Binder design against endoribonuclease YbeY

Target, endoribonuclease YbeY: MVAVNNLSGLTVDKALIKKIAEVVLKSEKKISQDISIVLVDANKMKDLNQRYRRKNRLTDVLTFPELDIVVCPQAVKNNAKAAKATFKAELARVVIHGILHFLDYDHEAGEKEAEKMRAKEDRYFRNIVFNNK

Starting minibinder: DPELDEFIDEIVDRFAPLLGITEEAFLRRLRRRLRRLRTKEAIAGEVLYALNFRMVLLGIYSEEKRRRFRRGLEEFVRSR

Computed backbone of the complex, before any changes:
């Protein structure tokens, strides 16, 4: 079950986010997994990053294992602009990243494991952007 | 462990509503996480962490609420 809750104050396509998450969950054979994705504004994300990561700055996504994947649409917009990508494409990348880390949080053991995670993220990104818009 | 399962239900049912935390999907995930823990102390620590996090996320957090919640949680655990 994928729940999407938009607390950010920005209009965001929640159905797209849910679809992306369900595609990744199905391919990972975790479709029955309960996932919560919460969209927050920039002030909230900065507050969360400071409280739980000790970083006094904005970020686009934070993953809290078995709790929530927290996404900041404003930060996604900023990063999309900087990367010269659409908001939709950057949002997809962030959601894929969040889901994969939520499912396999303890896999980060070294450079080779990080490379495997990035390769999987790239594969889902290409499939979703190419096949599902 | 039936005793820990009962403790989980009691602690979540008592504190989540008092803090304004009512979303069933969140509480279901929290209970699942708590069932993997082996002691009342570990369960209480995780409840403290998860509900404070949820209050911050929902914008209903305050330092006063955090202090009262922690104190109430400690008393609850001590009485069990």
């Amino acid at each position: 079950m994928v729940a999407v809750n938009n607390l950010s104050g920005l209009t965001v396509d929640k159905a797209l986010i849910k679809k992306i998450a369900e595609v990744v969950l199905k391919s990972e054979k975790k479709i029955s997994q309960d996932i919560s994705i919460v969209l927050v504004d920039a002030n909230k994300m900065k507050d969360l990053n400071q409280r739980y990561r000790r970083k006094n700055r904005l970020t686009d996504v934070l993953t809290f294992p078995e709790l929530d994947i927290v996404v900041c649409p404003q930060a996604v917009k900023n990063n999309a602009k900087a990367a010269k990508a659409t908001f939709k494409a950057e949002l997809a990348r962030v959601v894929i990243h969040g889901i994969l880390h939520f499912l396999d949080y303890d896999h980060e053991a070294g450079e080779k494991e990080a490379e495997k995670m990035r390769a999987k993220e790239d594969r889902y990104f290409r499939n979703i952007v190419f096949n599902n818009k | 462990d039936p005793e820990l399962d009962e403790f989980i239900d009691e602690i979540v049912d008592r504190f989540a509503p008092l803090l304004g935390i009512t979303e069933e999907a969140f509480l279901r995930r929290l209970r699942r996480r708590l069932r993997r823990l082996r002691t009342k102390e570990a369960i209480a620590g995780e409840v403290l962490y998860a509900l404070n996090f949820r209050m911050v996320l929902l914008g209903i957090y305050s330092e006063e609420k955090r202090r009262r919640f922690r104190r109430g949680l400690e008393e609850f655990v001590r009485s069990r």

All structures here are models, and the effects on binding are estimated from them without any experimental test.

1. Phe53→Tyr, in binder helix 3, is predicted to bind better than the starting design. The ring keeps its contacts with target Tyr52, Phe64, Leu67 and Asp68, and the residue now also touches target Leu48 and forms a hydrogen bond to Asp68 and a backbone hydrogen bond to Tyr52. A hydroxyl plausibly suits this site, where a carboxylate borders hydrophobic surface. Although binder Tyr49 loses target Leu67 and binder Leu57 loses target Val70, this mutant becomes the incumbent, the best design so far, on which the next mutant is built and against which it is judged.

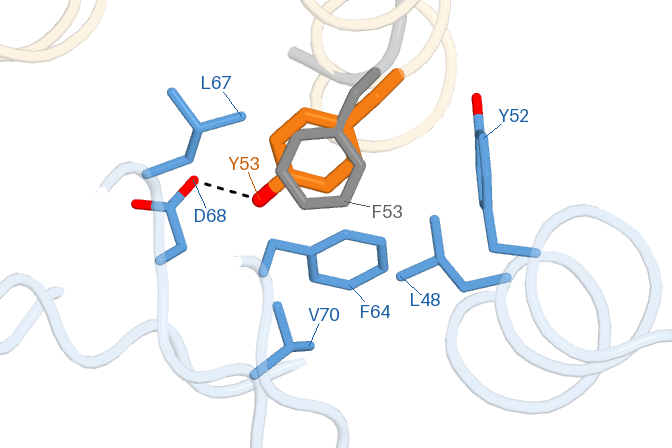
Phe53→Tyr, with the old side chain in gray, the new one in orange, and target Leu48, Tyr52, Phe64, Leu67 and Asp68 in blue. These views use one predicted model apiece and draw its polar contacts as dashes; the text counts only contacts that most of the models share.

2. With Arg29→Tyr + Val56→Ile, computed binding goes down sharply. In the incumbent, Arg29 of helix 2 forms a salt bridge with target Asp68 and a hydrogen bond to the backbone of target Leu67, while Val56 of helix 3 rests against target Leu48 and Arg51. The mutant cannot be placed reliably on the target. Lost charge or added bulk could be responsible, but the two replacements cannot be separated.

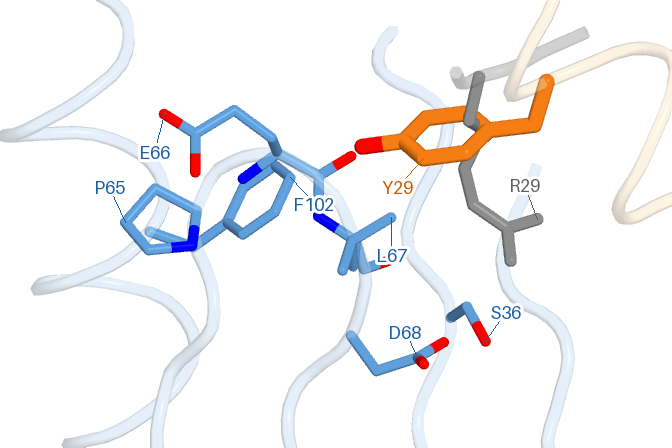
Arg29→Tyr, shown with target Glu66, Leu67 and Asp68.

3. Arg29→Leu + Arg32→Phe is expected to be a much weaker binder. These helix 2 arginines pair with target Asp68 and Glu66, respectively, and hydrophobic side chains can form neither salt bridge. The mutant's binding geometry is uncertain, so a poorer match to this acidic stretch is only an inference.

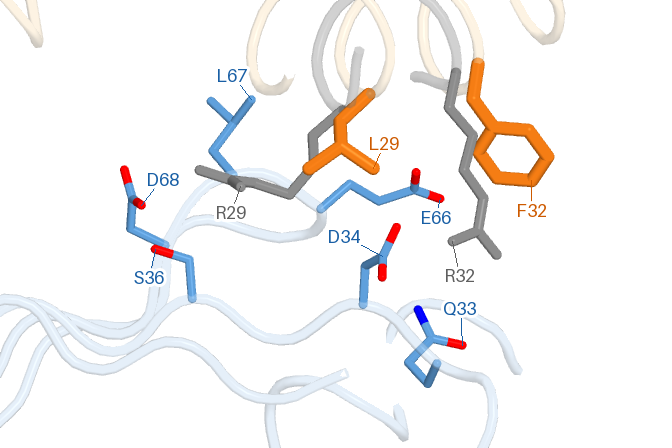
Arg29→Leu + Arg32→Phe, overlaid on the incumbent's pose, with target Asp34, Glu66, Leu67 and Asp68.

4. Tyr49→Arg, in helix 3, is computed to be unfavorable. The tyrosine lies against target Tyr52, whereas the arginine only grazes target Leu67. A flexible, charged side chain appears to be a poor substitute for contact between aromatic rings.

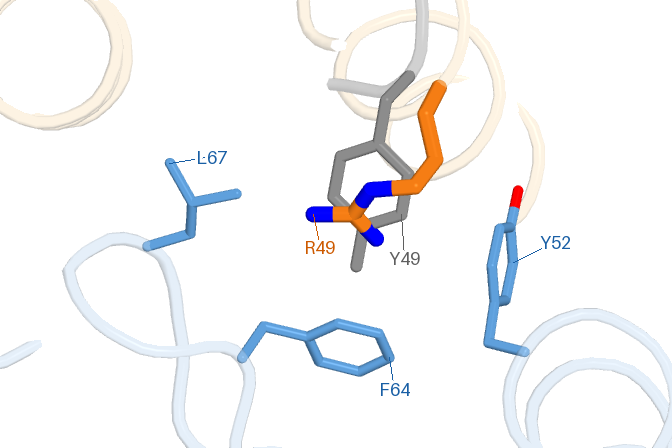
Tyr49→Arg, shown with target Tyr52, Phe64 and Leu67.

5. The mutant Arg32→Leu + Val56→Glu is predicted to bind far worse. Leu32 gives up the salt bridge to target Glu66 and finds no stable partner, although binder Arg33 takes over that bridge. Glu56 keeps the backbone hydrogen bond to target Lys44 and gains a salt bridge with target Arg51, but loses the valine's contact with target Leu48. Placing a carboxylate beside hydrophobic surface may cost more than the ion pair returns, though neither replacement is tested alone.

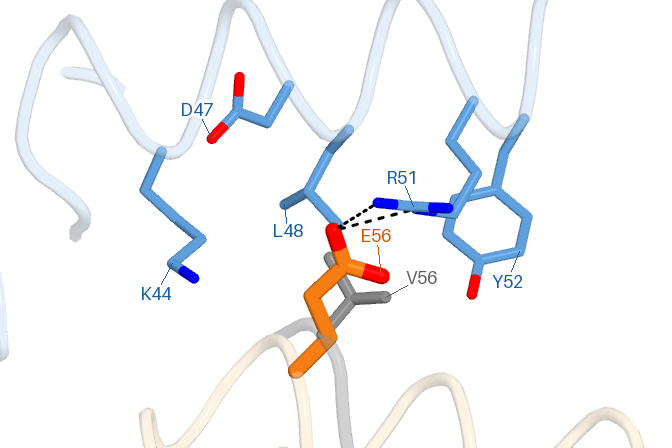
Val56→Glu, shown with target Lys44, Asp47, Leu48 and Arg51.

6. For Arg33→Trp + Tyr53→Glu, computed binding goes down steeply. Binder Arg33, in helix 2, normally donates a hydrogen bond to the backbone of target Pro65 and leans on Glu66 and Leu67. No dependable model of the mutant complex emerges. Glu53 would remove a well-packed ring and put negative charge near target Asp68, a plausible penalty, but the tryptophan may also contribute.

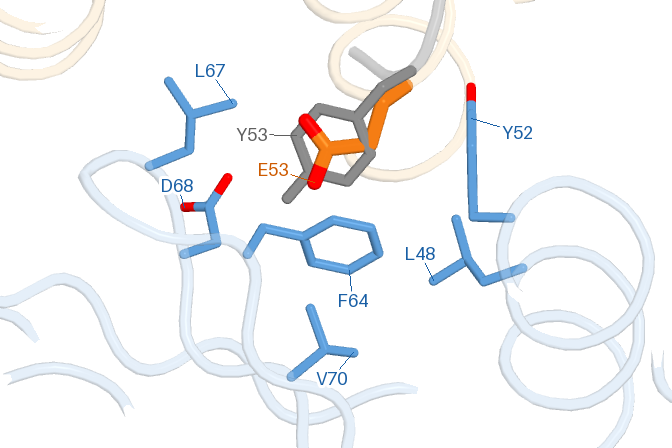
Tyr53→Glu, shown with target Tyr52, Phe64, Leu67 and Asp68.

7. Phe26→Gln, in helix 2, is computed to be strongly unfavorable. The phenylalanine sits against target Leu67, and with glutamine the binder's placement becomes uncertain. This single replacement suggests that a large hydrophobic side chain matters here, either for covering the target leucine or for supporting the binder's own fold.

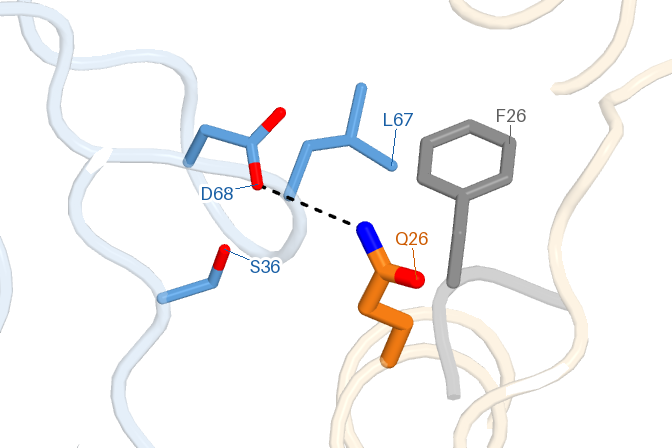
Phe26→Gln, shown with target Ser36, Leu67 and Asp68.

8. Arg29→His + Tyr61→Arg is expected to be a far weaker binder. Histidine is shorter than arginine and mostly neutral, so it is unlikely to preserve the links to target Leu67 and Asp68. Binder Tyr61, in a loop, lies against target Arg51, where an arginine might be repelled. Both explanations remain conjecture because the mutant has no reliable bound structure.

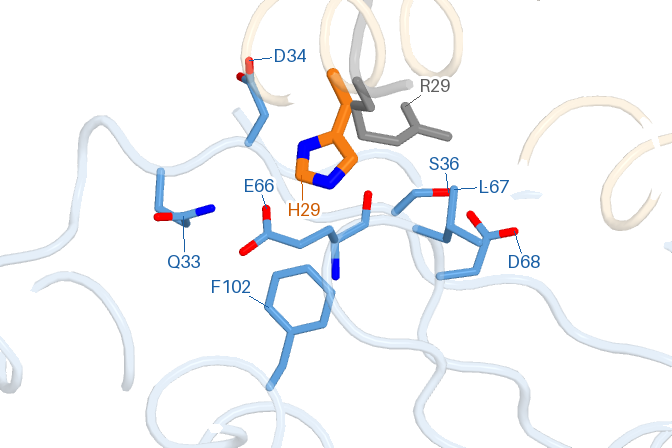
Arg29→His, shown with target Asp34, Glu66, Leu67 and Asp68.

9. With Phe26→Trp, computed binding goes up. The indole preserves the packing against target Leu67 and adds a hydrogen bond to target Asp68, which phenylalanine's ring cannot supply. Binder Arg29 also gains a hydrogen bond to the backbone of target Glu66, and binder Leu57 regains target Val70. As at position 53, an aromatic ring bearing a donor seems to suit the site. Trp26 joins Tyr53 in the incumbent.

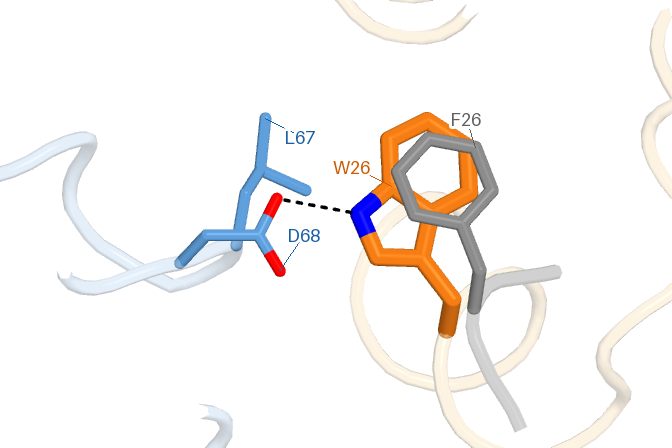
Phe26→Trp, shown with target Leu67 and Asp68.

10. Arg32→Lys + Asn52→Gln is predicted to bind better. Lys32 makes no lasting contact with the target, and the salt bridge to target Glu66 passes to binder Arg33. In helix 3, binder Gln52 only brushes target Tyr52, as the asparagine does. These contacts do not clearly explain the gain, and neither replacement can be credited alone. Both are carried into the new incumbent.

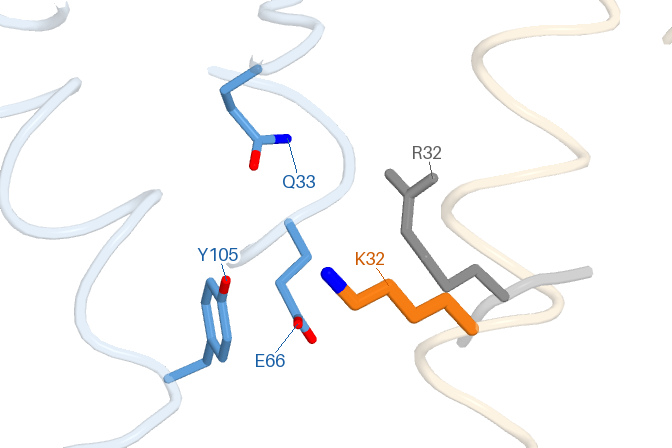
Arg32→Lys, shown with target Gln33, Glu66 and Tyr105.

11. Trp26→Phe + Tyr53→Phe is computed to be highly unfavorable. Both rings keep their packing partners, but both hydrogen bonds to target Asp68 disappear, along with the backbone bond to target Tyr52. Binder Arg29 trades its backbone bond with target Glu66 for a salt bridge with target Asp68, binder Arg33 loses its salt bridge, and binder Leu30 leaves target Leu67. Together with mutants 1 and 9, this supports the idea that the donors add something beyond aromatic packing.

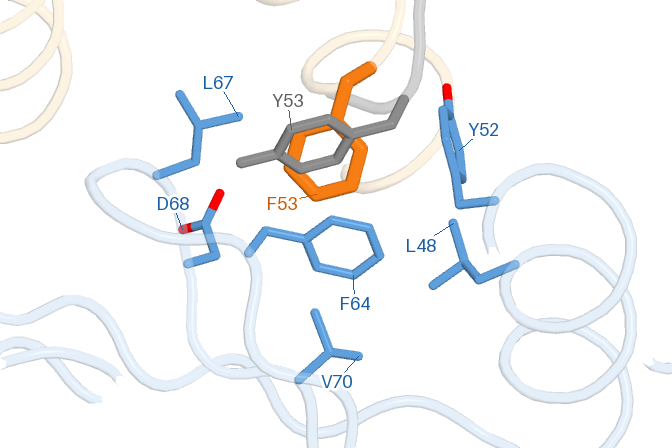
Tyr53→Phe, shown with target Tyr52, Phe64, Leu67 and Asp68.

12. The mutant Gly59→Lys is expected to be a weaker binder. This loop glycine makes only glancing contact with target Lys44, and the lysine does no more with target Leu7. The contacts offer little explanation; the loop may prefer a backbone shape that glycine adopts more easily.

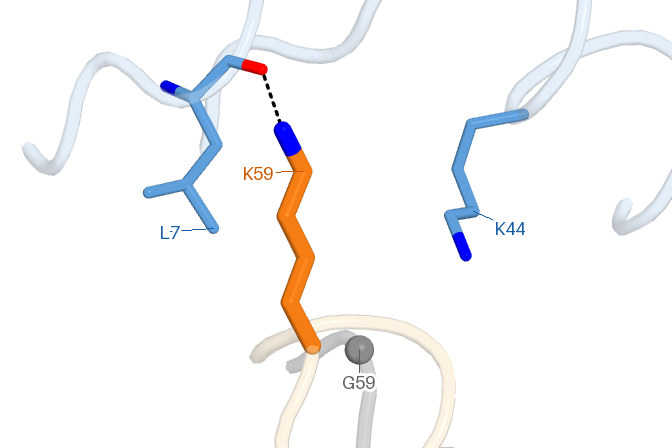
Gly59→Lys, shown with target Leu7 and Lys44.

13. Leu57→Gln, in helix 3, is predicted to bind much worse. The leucine nestles against Val38, Asp68 and Val70 on the target's strands and makes a backbone hydrogen bond to target Lys44. The mutant's position on the target is unresolved, but a polar amide would probably be poorly accommodated against the valines.

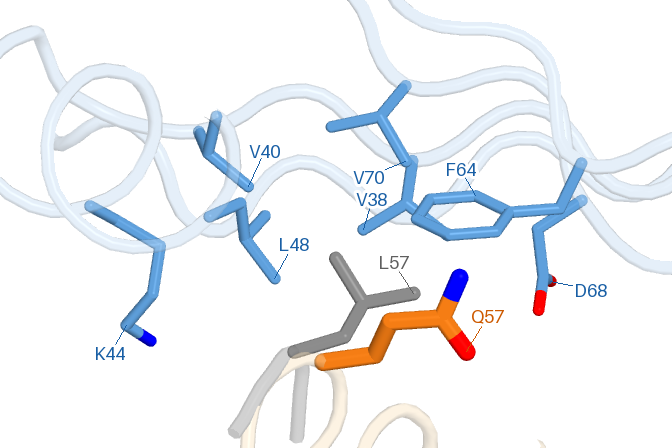
Leu57→Gln, overlaid on the incumbent's pose, with target Val38, Lys44, Asp68 and Val70.

14. With Arg54→His, also in helix 3, computed binding goes down. The salt bridge to target Asp68 becomes a hydrogen bond, and binder Val56 loses contact with target Arg51. A long, positively charged side chain appears to serve better here than a short, mostly neutral donor.

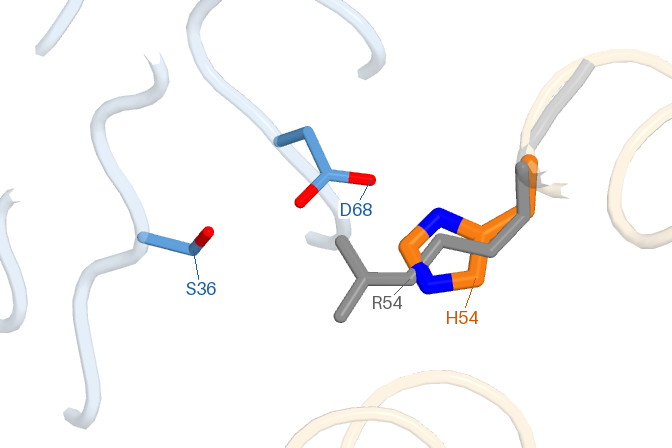
Arg54→His, shown with target Ser36 and Asp68.

15. Tyr49→Leu + Leu57→Glu is computed to be very unfavorable. The first replacement removes the ring that meets target Tyr52 and Phe64, and the second puts a charge where leucine meets target Val38 and Val70. The modeled complex is too uncertain to show new contacts. The result agrees with mutants 4 and 13, although each replacement's share is unknown.

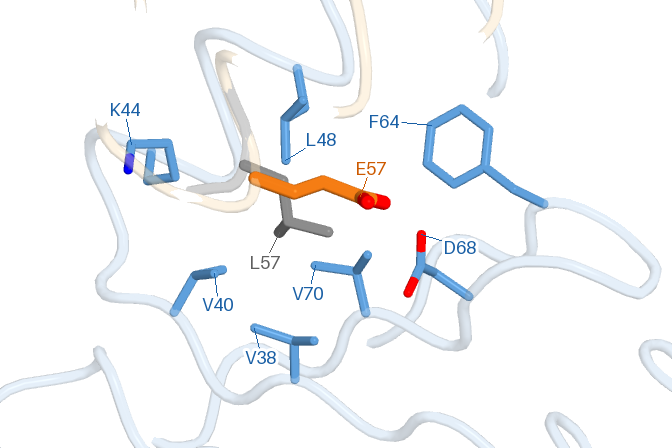
Leu57→Glu, overlaid on the incumbent's pose, with target Val38, Lys44, Asp68 and Val70.

16. Tyr53→His + Val56→Ser is expected to be a much weaker binder. His53 retains the hydrogen bonds to target Tyr52 and Asp68 but no longer packs against Leu67 or Asp68. Ser56 adds a hydrogen bond to target Lys44 while losing target Leu48 and Arg51. Taken together, the replacements suggest that hydrogen bonds do not make up for lost packing.

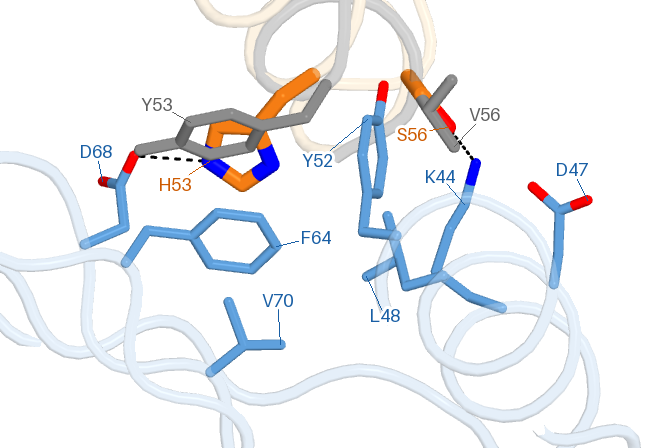
Tyr53→His + Val56→Ser, shown with target Lys44, Leu48, Tyr52, Phe64 and Asp68.

17. Lys32→His leaves computed binding about the same. Neither side chain holds a persistent contact with the target, which may explain the tolerance. The incumbent keeps its lysine.

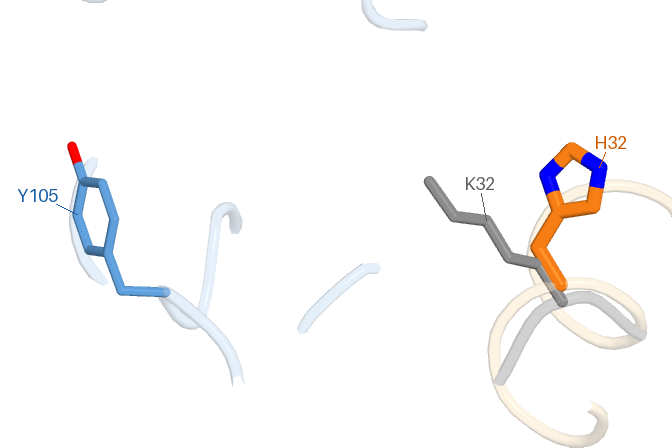
Lys32→His, shown with target Tyr105.

The best design overall is mutant 10, which carries Phe26→Trp + Arg32→Lys + Asn52→Gln + Phe53→Tyr. It is predicted to bind far better than the starting design, and its interface is modeled with confidence.

Final sequence: DPELDEFIDEIVDRFAPLLGITEEAWLRRLRKRLRRLRTKEAIAGEVLYALQYRMVLLGIYSEEKRRRFRRGLEEFVRSR

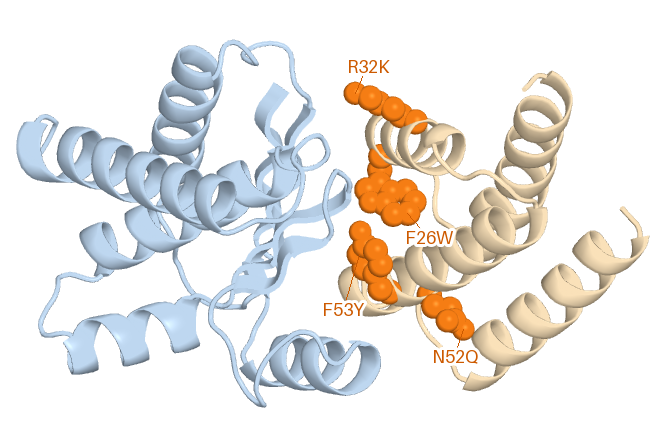
The final complex, with the target in pale blue, the binder in pale orange, and side chains that differ from the start as orange spheres.

Against YbeY, the predictions favor a binder that covers the hydrophobic surface around target Leu67 while supplying donors to neighboring Asp68. Binder Trp26 and Tyr53 each do both. Helix 3 extends the packing with aromatic Tyr49 against target Tyr52 and Phe64, and aliphatic Leu57 against target Val38 and Val70. Binder Val56 and Tyr61 cover the target helix around Arg51, although their importance rests only on paired replacements.

The predictions also favor positive side chains facing the target's acids, most directly binder Arg54 beside target Asp68. Binder Arg29 and Arg33 engage target Glu66 and Leu67 and seem worth keeping, though neither is replaced alone. Binder Arg28 and Arg36, never varied, pair with target Asp34 and Glu66. Binder position 32 accepts lysine or histidine, and position 59 prefers glycine to lysine. The models argue against putting polar or charged side chains in place of the hydrophobic anchors, removing the donors from the rings at 26 and 53, and giving up packing for an extra hydrogen bond or salt bridge.